Designing a nanobody against a Roseobacteraceae glyoxalase superfamily protein

A surface that mixes nonpolar side chains with charged ones poses an awkward chemical problem: a binder has to displace water from the first kind without stranding the second. The target here, a glyoxalase/bleomycin resistance protein/dioxygenase superfamily protein from Roseobacteraceae, offered just such a site, spread across helices and loops. Every structure and binding effect described below was predicted by computation, not measured.

The target sequence: MSLSHLSLLAILVPDYDAGIAFFCDMLGFDLLENTDMGAGKRWVRVAPKGAQTEFLLARAVGDQAQAIGAQGGGRVWLFLRSDDFDADYTALKAKGVHFEESPRDEPYCKVVVFRDPFGNRWDLLGPAKL

The starting nanobody (VHH): AVQLQASGGGFVQPGGSLRLSCAASGFSVILFSMGWFRQAPGKEREFVSAIEGINGKTYYADSVKGRFTISRDNSKNTVYLQMNSLRAEDTATYYCARQKTIIGDNVLSPSEYAVWGQGTQVTVSS

Predicted complex (target, then binder):
């Protein structure tokens, strides 16, 4: 077996520029590619600096619109690691990110659930504990 | 820094029109619900109109419905209020505002807004 890593995960968005605004302007991810593919289709890749796994922002068309925010079936399905939980939580809250709860200090790390503007639920995870 | 700049106010006769602009910096208007409020001397700030972030749904106070139109230009990061058939009772300072979070509730309430622009004066008189 020579499988090495997950390359891309596709996140359905209603609009490419809304997706870029959230991931890049709000979360601080790099815009790695934004290529016009013609016919209203774009190839948009975003990721944290240095990440192996990237997000593809995929504009929902037709019946796919019903899946926006529903790719995790209502569960948290996106998990974002922070190297400084308190600083990142404070900065994201000041930017207007919607947190569903106050931070929890679990035995394994600090955790807080947030929701992106598309309806996906995320864990923000602090550094792992002993 | 997050800022809102409201402009386009002025003096106009009854039945006239004005277009207000709210230019945003430090955030993207496509992500947040944006609102217009107004305050006449000696009165409390009241809701005029709002537009939701992603879905673009619009809201209007009953007193302005059919006369005012809210819109936005995401490429200019700007929200507009087209005011037609103006009346003396529309005289006020008009404020634009950004809702607290990207998933906001109750767009009609001023308490749900965290970032406010400086006002622009609209005066409707004979």
């Amino acid at each position: 077996m020579s499988l090495s890593h997950l390359s891309l995960l596709a996140i359905l968005v209603p609009d490419y520029d809304a997706g870029i605004a959230f991931f890049c302007d709000m979360l601080g991810f790099d815009l790695l590619e934004n290529t016009d593919m013609g016919a209203g289709k774009r190839w948009v890749r975003v990721a944290p600096k240095g990440a192996q796994t990237e997000f593809l922002l995929a504009r929902a068309v037709g019946d796919q619109a019903q899946a926006i925010g529903a790719q995790g079936g209502g569960r948290v399905w996106l998990f974002l690691r922070s190297d400084d939980f308190d600083a990142d939580y404070t900065a994201l809250k000041a930017k207007g990110v919607h947190f569903e709860e106050s931070p929890r200090d679990e035995p394994y790390c600090k955790v807080v659930v947030f929701r992106d503007p598309f309806g996906n639920r995320w864990d923000l995870l602090g550094p792992a504990k002993l | 820094a997050v800022q809102l700049q409201a402009s386009g106010g002025g003096f106009v006769q009854p039945g006239g029109s004005l277009r207000l602009s709210c230019a945003a910096s430090g955030f993207s208007v496509i992500l947040f619900s944006m609102g217009w409020f107004r305050q006449a001397p000696g009165k409390e700030r009241e809701f005029v109109s709002a537009i939701e972030g992603i879905n673009g749904k619009t809201y209007y106070a009953d007193s302005v419905k059919g006369r005012f139109t809210i819109s936005r230009d995401n490429s200019k990061n700007t929200v507009y209020l087209q005011m037609n058939s103006l009346r003396a009772e529309d005289t006020a300072t008009y404020y634009c505002a950004r809702q607290k979070t990207i998933i906001g509730d109750n767009v009609l309430s001023p308490s749900e807004y965290a970032v406010w622009g400086q006002g622009t004066q609209v005066t409707v008189s004979s």

Numbering runs sequentially along each chain, not by an antibody scheme. In the starting model, all three binding loops reached the target. CDR1 lay against the helical stretch from target Ala18 to Met26, CDR2 met Pro14 and Pro117, and CDR3 reached from Gly96 and His98 across to Phe22 and Pro117. A script chose the edits, making each on the current lead, the best design up to that point.

1. In the Ile102Glu variant, predicted recognition of the target was far poorer. This CDR3 isoleucine had rested against target Phe22, Met26, Asp116 and Pro117, with a backbone-to-backbone hydrogen bond to Gly96. The glutamate form could not be placed reliably. Burying a carboxylate among nonpolar groups, beside an aspartate, was probably too costly.

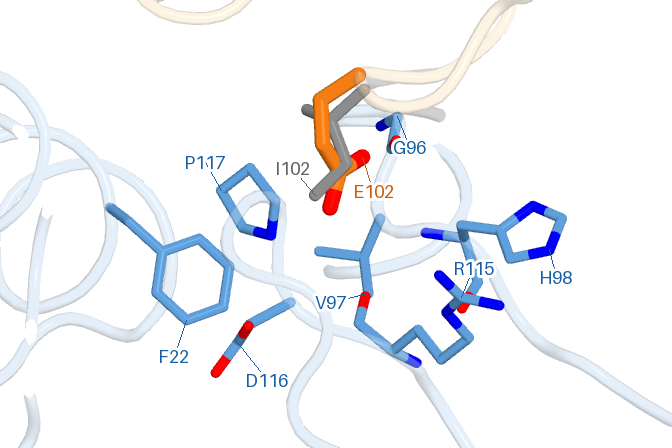
Ile102Glu, with the old side chain in gray, the new one in orange and target residues, including Phe22, Gly96, Asp116 and Pro117, in blue. These views use one predicted model apiece and draw its polar contacts as dashes; the text follows the consensus of the predictions, so the two can differ.

2. For the Ser28Thr variant, modelled binding came out about level with the current lead. The CDR1 serine had hydrogen-bonded to target Asp25. Threonine, which also carries a hydroxyl, kept that bond and added contact with target Ala21. The extra contact brought no clear benefit, so serine stayed.

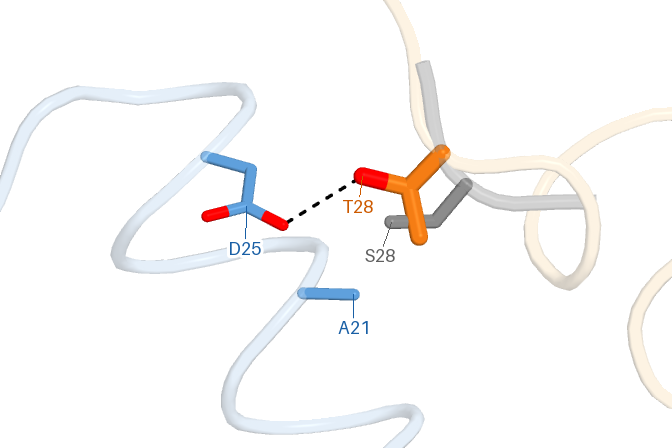
Ser28Thr beside target Ala21 and Asp25.

3. The computed outcome of Leu31Thr for engagement of the target was a large loss. Leucine, in CDR1, had nestled against target Ala21, Phe22 and Pro117, whereas threonine gave no dependable bound structure. A shorter, partly polar side chain likely could not cover this nonpolar patch.

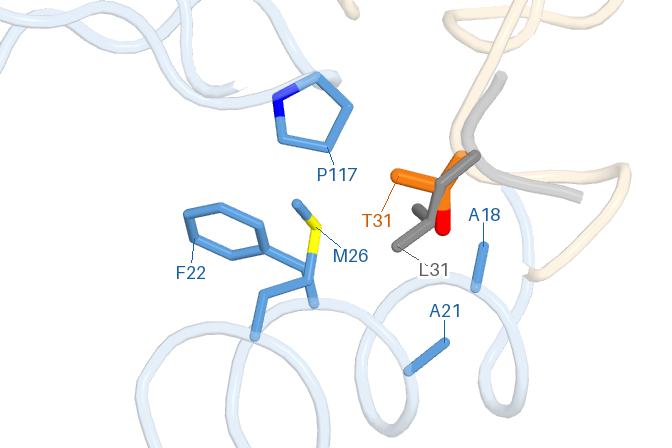
Leu31Thr with target Ala18, Ala21, Phe22, Met26 and Pro117.

4. Against the target, the Ile54Asn form was predicted to perform worse than the current lead. The CDR2 isoleucine had leaned on target Pro14 and Pro117, and with asparagine the binding geometry became uncertain. The two side chains are similar in size, which suggested that a polar amide was a poor partner for the proline rings.

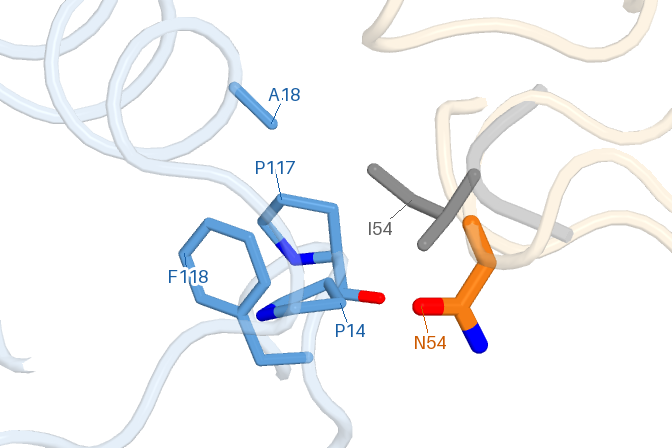
Ile54Asn with target Pro14, Ala18, Pro117 and Phe118.

5. After Ile54Tyr, the expected affinity for the target was lower. Aromatic rings often stack well on prolines, but no convincing arrangement emerged to replace isoleucine's contacts with target Pro14 and Pro117. Tyrosine may have been too long or too flat for the space.

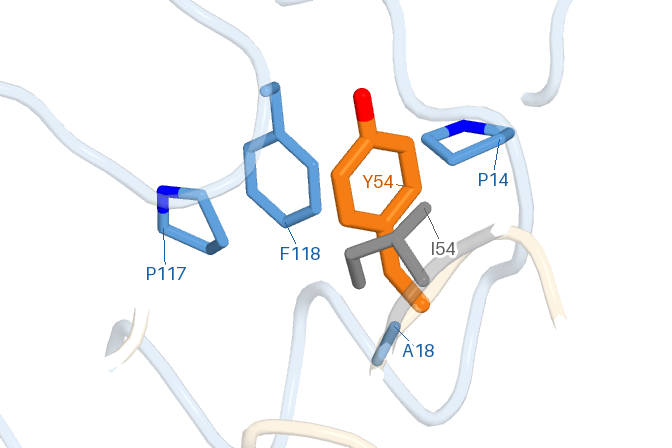
Ile54Tyr near target Pro14, Ala18, Pro117 and Phe118.

6. The computation for Ile54Glu gave much weaker binding to the target. Again the proline contacts gave way to an unresolved complex. Glutamate is costly to strip of water, and target Asp15 and Asp17 may have repelled it, which could explain why it fared worse than the neutral replacements.

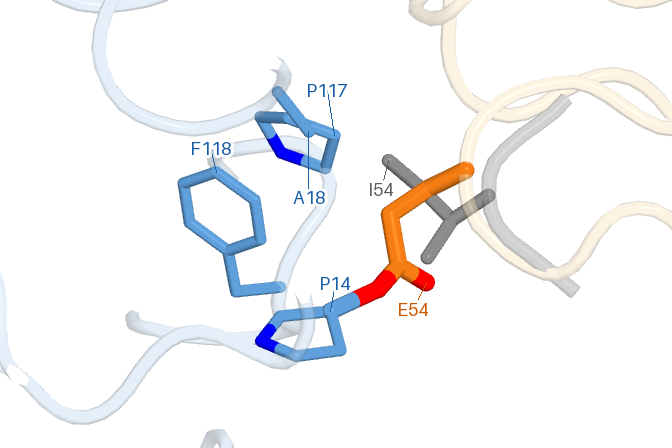
Ile54Glu alongside target Pro14, Ala18, Pro117 and Phe118.

7. In the Arg98Ile variant, modelled recognition of the target was far poorer. This arginine, at the base of CDR3, had only grazed target Lys95 and Gly96, and the variant had no trustworthy placement. Such light contact did not explain the loss. Arginine may have supported the loop's shape or supplied useful charge.

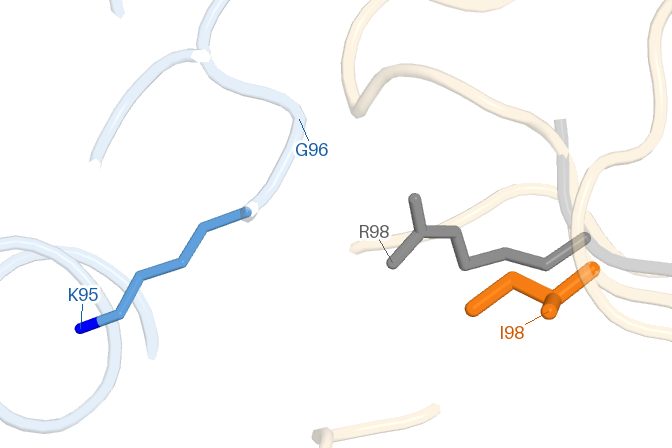
Arg98Ile with target Lys95 and Gly96.

8. For the Ile102Leu variant, the binding prediction was rough parity with the current lead. Leucine kept the contacts with target Phe22, Met26 and Pro117 and the backbone bond to Gly96, while trading Asp116 for packing against Gly96 and Val97. The position apparently accepted another aliphatic shape of the same size, but the edit was not carried forward.

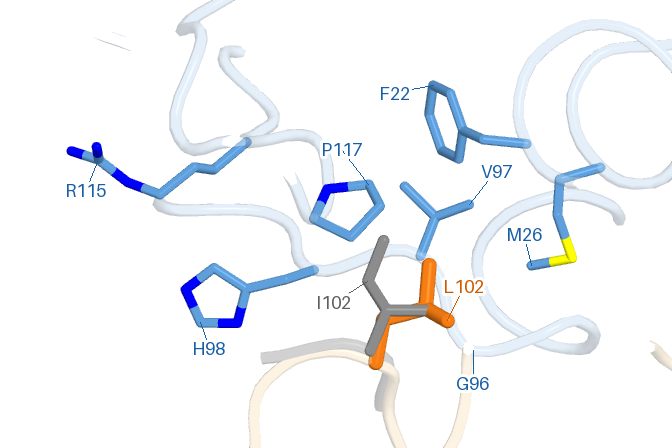
Ile102Leu among target residues including Phe22, Met26, Gly96, Val97 and Pro117.

9. The predicted effect of Ile30Glu on engagement was a large loss. In CDR1, isoleucine had covered target Ala18, while the glutamate form found no well-defined position. Alanine's methyl group offers a carboxylate nothing, and the nearby target Asp15 and Asp17 probably made the charge less welcome still.

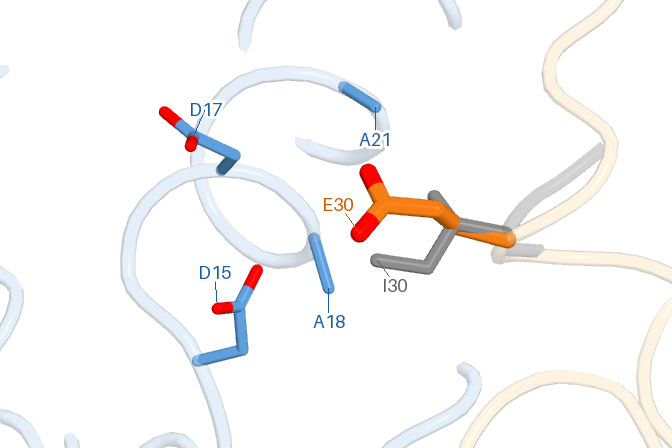
Ile30Glu with target Asp15, Asp17, Ala18 and Ala21.

10. The Arg98Gln form performed worse than the current lead in the binding calculation. Arginine's glancing contact with target Lys95 and Gly96 again explained little, and glutamine's contacts could not be established. The loss was smaller than with isoleucine, perhaps because a flexible polar side chain preserved part of arginine's role.

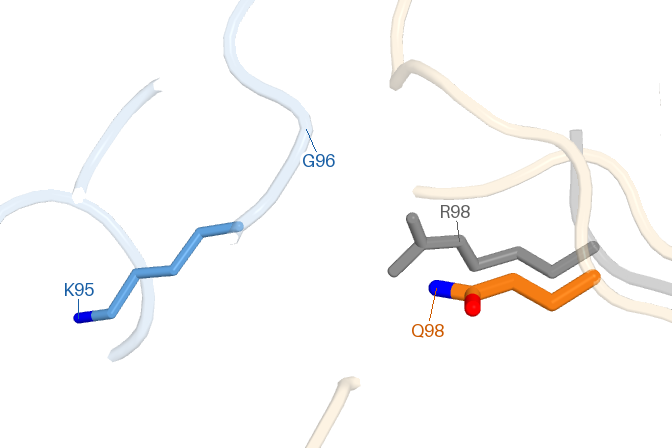
Arg98Gln beside target Lys95 and Gly96.

11. After Gly53Arg, predicted affinity for the target was far higher. The CDR2 glycine had made no lasting contact, but arginine hydrogen-bonded to the backbone of target Pro117. Binder Ile54 also gained contact with target Ala18, and binder Ile102 with target Val97, while binder Thr101 let go of target Gly96. A long hydrogen-bond donor plausibly suited the proline's carbonyl and helped seat the neighbouring residues. This variant became the current lead.

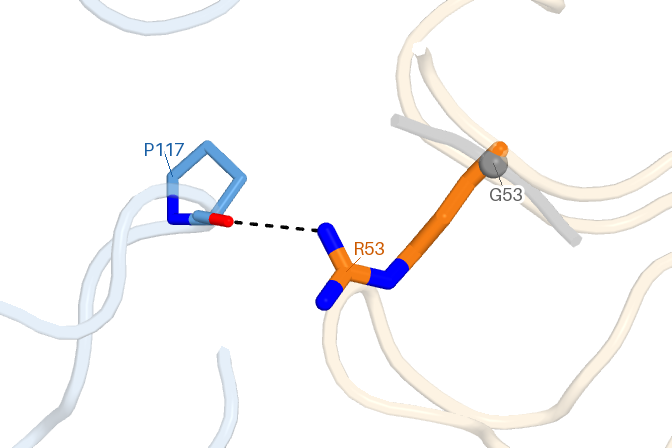
Gly53Arg with target Pro117.

12. Much weaker binding was computed for Leu31Phe. In the current lead, leucine fitted among target Ala18, Ala21, Phe22 and Pro117, but phenylalanine yielded no credible complex. Its rigid ring was probably too bulky. Together with the threonine result, this suggested that size and shape mattered here as well as nonpolar character.

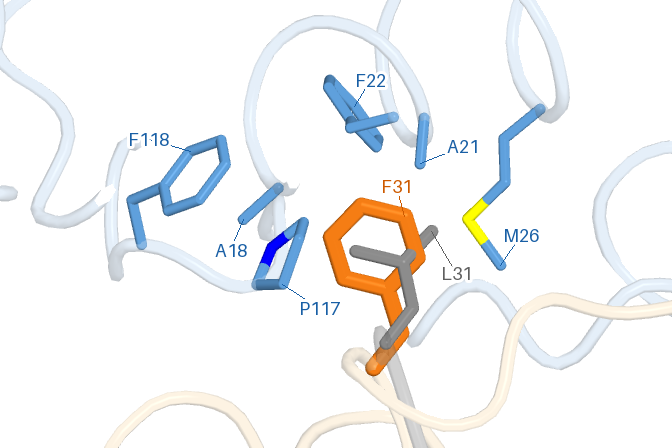
Leu31Phe with target Ala18, Ala21, Phe22, Met26, Pro117 and Phe118.

13. In the Ser28Pro variant, predicted recognition of the target was better. Proline gave up serine's hydrogen bond to target Asp25 and instead lay against Ala21, Asp25 and Met26. Target Met26 also gained contact with binder Leu31 and lost it with binder Ile102, and binder Arg98 formed a hydrogen bond to the backbone of target Lys95. Closer packing and a stiffer CDR1 may have outweighed the lost bond. The edit joined Gly53Arg in the current lead.

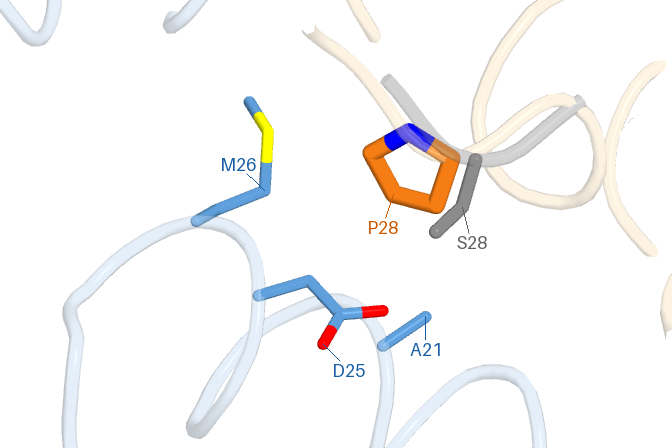
Ser28Pro with target Ala21, Asp25 and Met26.

14. For the Lys100Ala variant, modelled binding showed a gain over the current lead. Lysine and alanine alike merely brushed target Gly96 from this CDR3 position, so the contacts did not account for it. Removing a long, charged side chain may have helped the loop settle. The edit was kept.

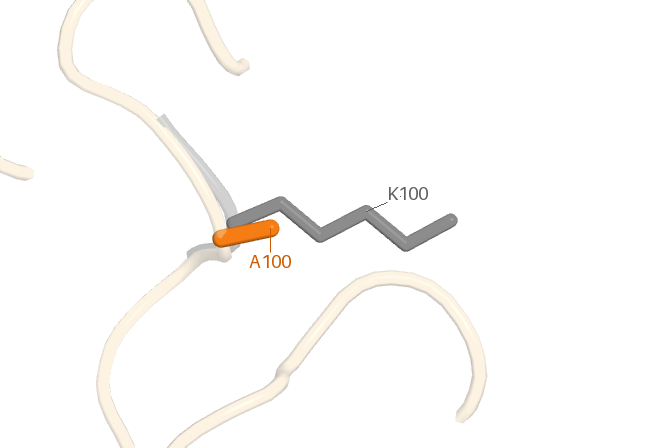
Lys100Ala, with no target residue close enough to be drawn.

15. The computed outcome of Arg53Gly for engagement was a large loss. Returning to glycine removed the hydrogen bond to the backbone of target Pro117, and binder Ile102 lost contact with target Val97. Binder Ile54 picked up contact with target Pro117, and binder Ile103 with target Arg115, without making up the difference. Arginine evidently still mattered alongside the later edits, and it stayed.

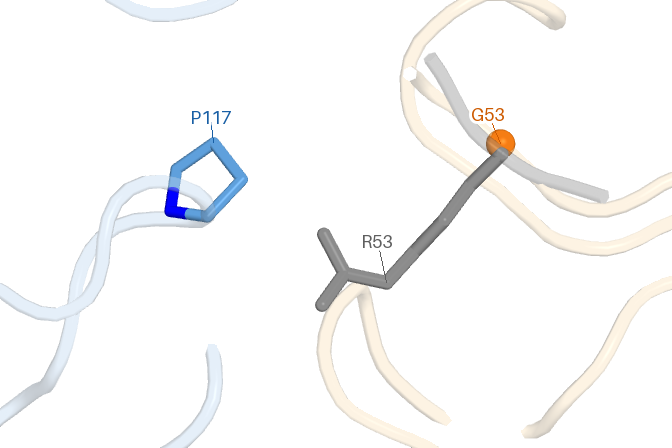
Arg53Gly beside target Pro117.

The best design overall carried Ser28Pro, Gly53Arg and Lys100Ala. It was predicted to bind far better than the start, and its interface was modelled with confidence.

The final sequence: AVQLQASGGGFVQPGGSLRLSCAASGFPVILFSMGWFRQAPGKEREFVSAIERINGKTYYADSVKGRFTISRDNSKNTVYLQMNSLRAEDTATYYCARQATIIGDNVLSPSEYAVWGQGTQVTVSS

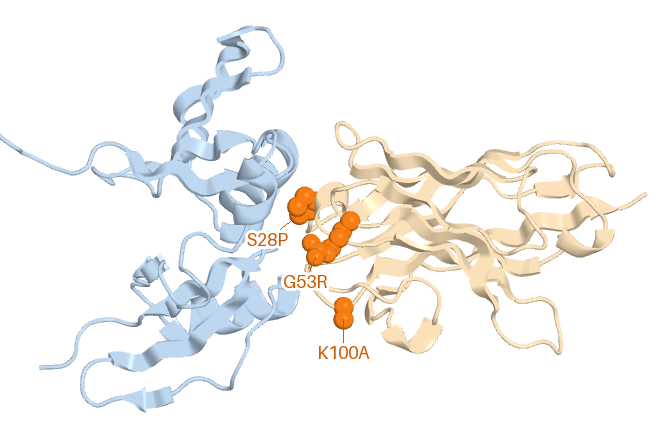
The whole final complex, with the target in pale blue, the binder in pale orange and the side chains that differ from the start as orange spheres.

The predictions favored a binder with an aliphatic core over target Phe22 and Pro117. Binder position 31 preferred leucine to both threonine and phenylalanine, position 102 took isoleucine or leucine, and isoleucine beat every replacement tried at 30 and 54. Binder Phe32, against target Met26 and Gly96, and binder Ile103, against target His98, also belonged to the interface, though neither was varied.

Around that core, the models favored arginines at binder positions 53 and 98, bonded to the target backbone at Pro117 and Lys95 respectively. They also preferred proline at 28, against the helix, and alanine over lysine at 100. The choices to avoid were glutamate at 30, 54 or 102, a polar or aromatic substitute at 31 or 54, and the removal of either arginine.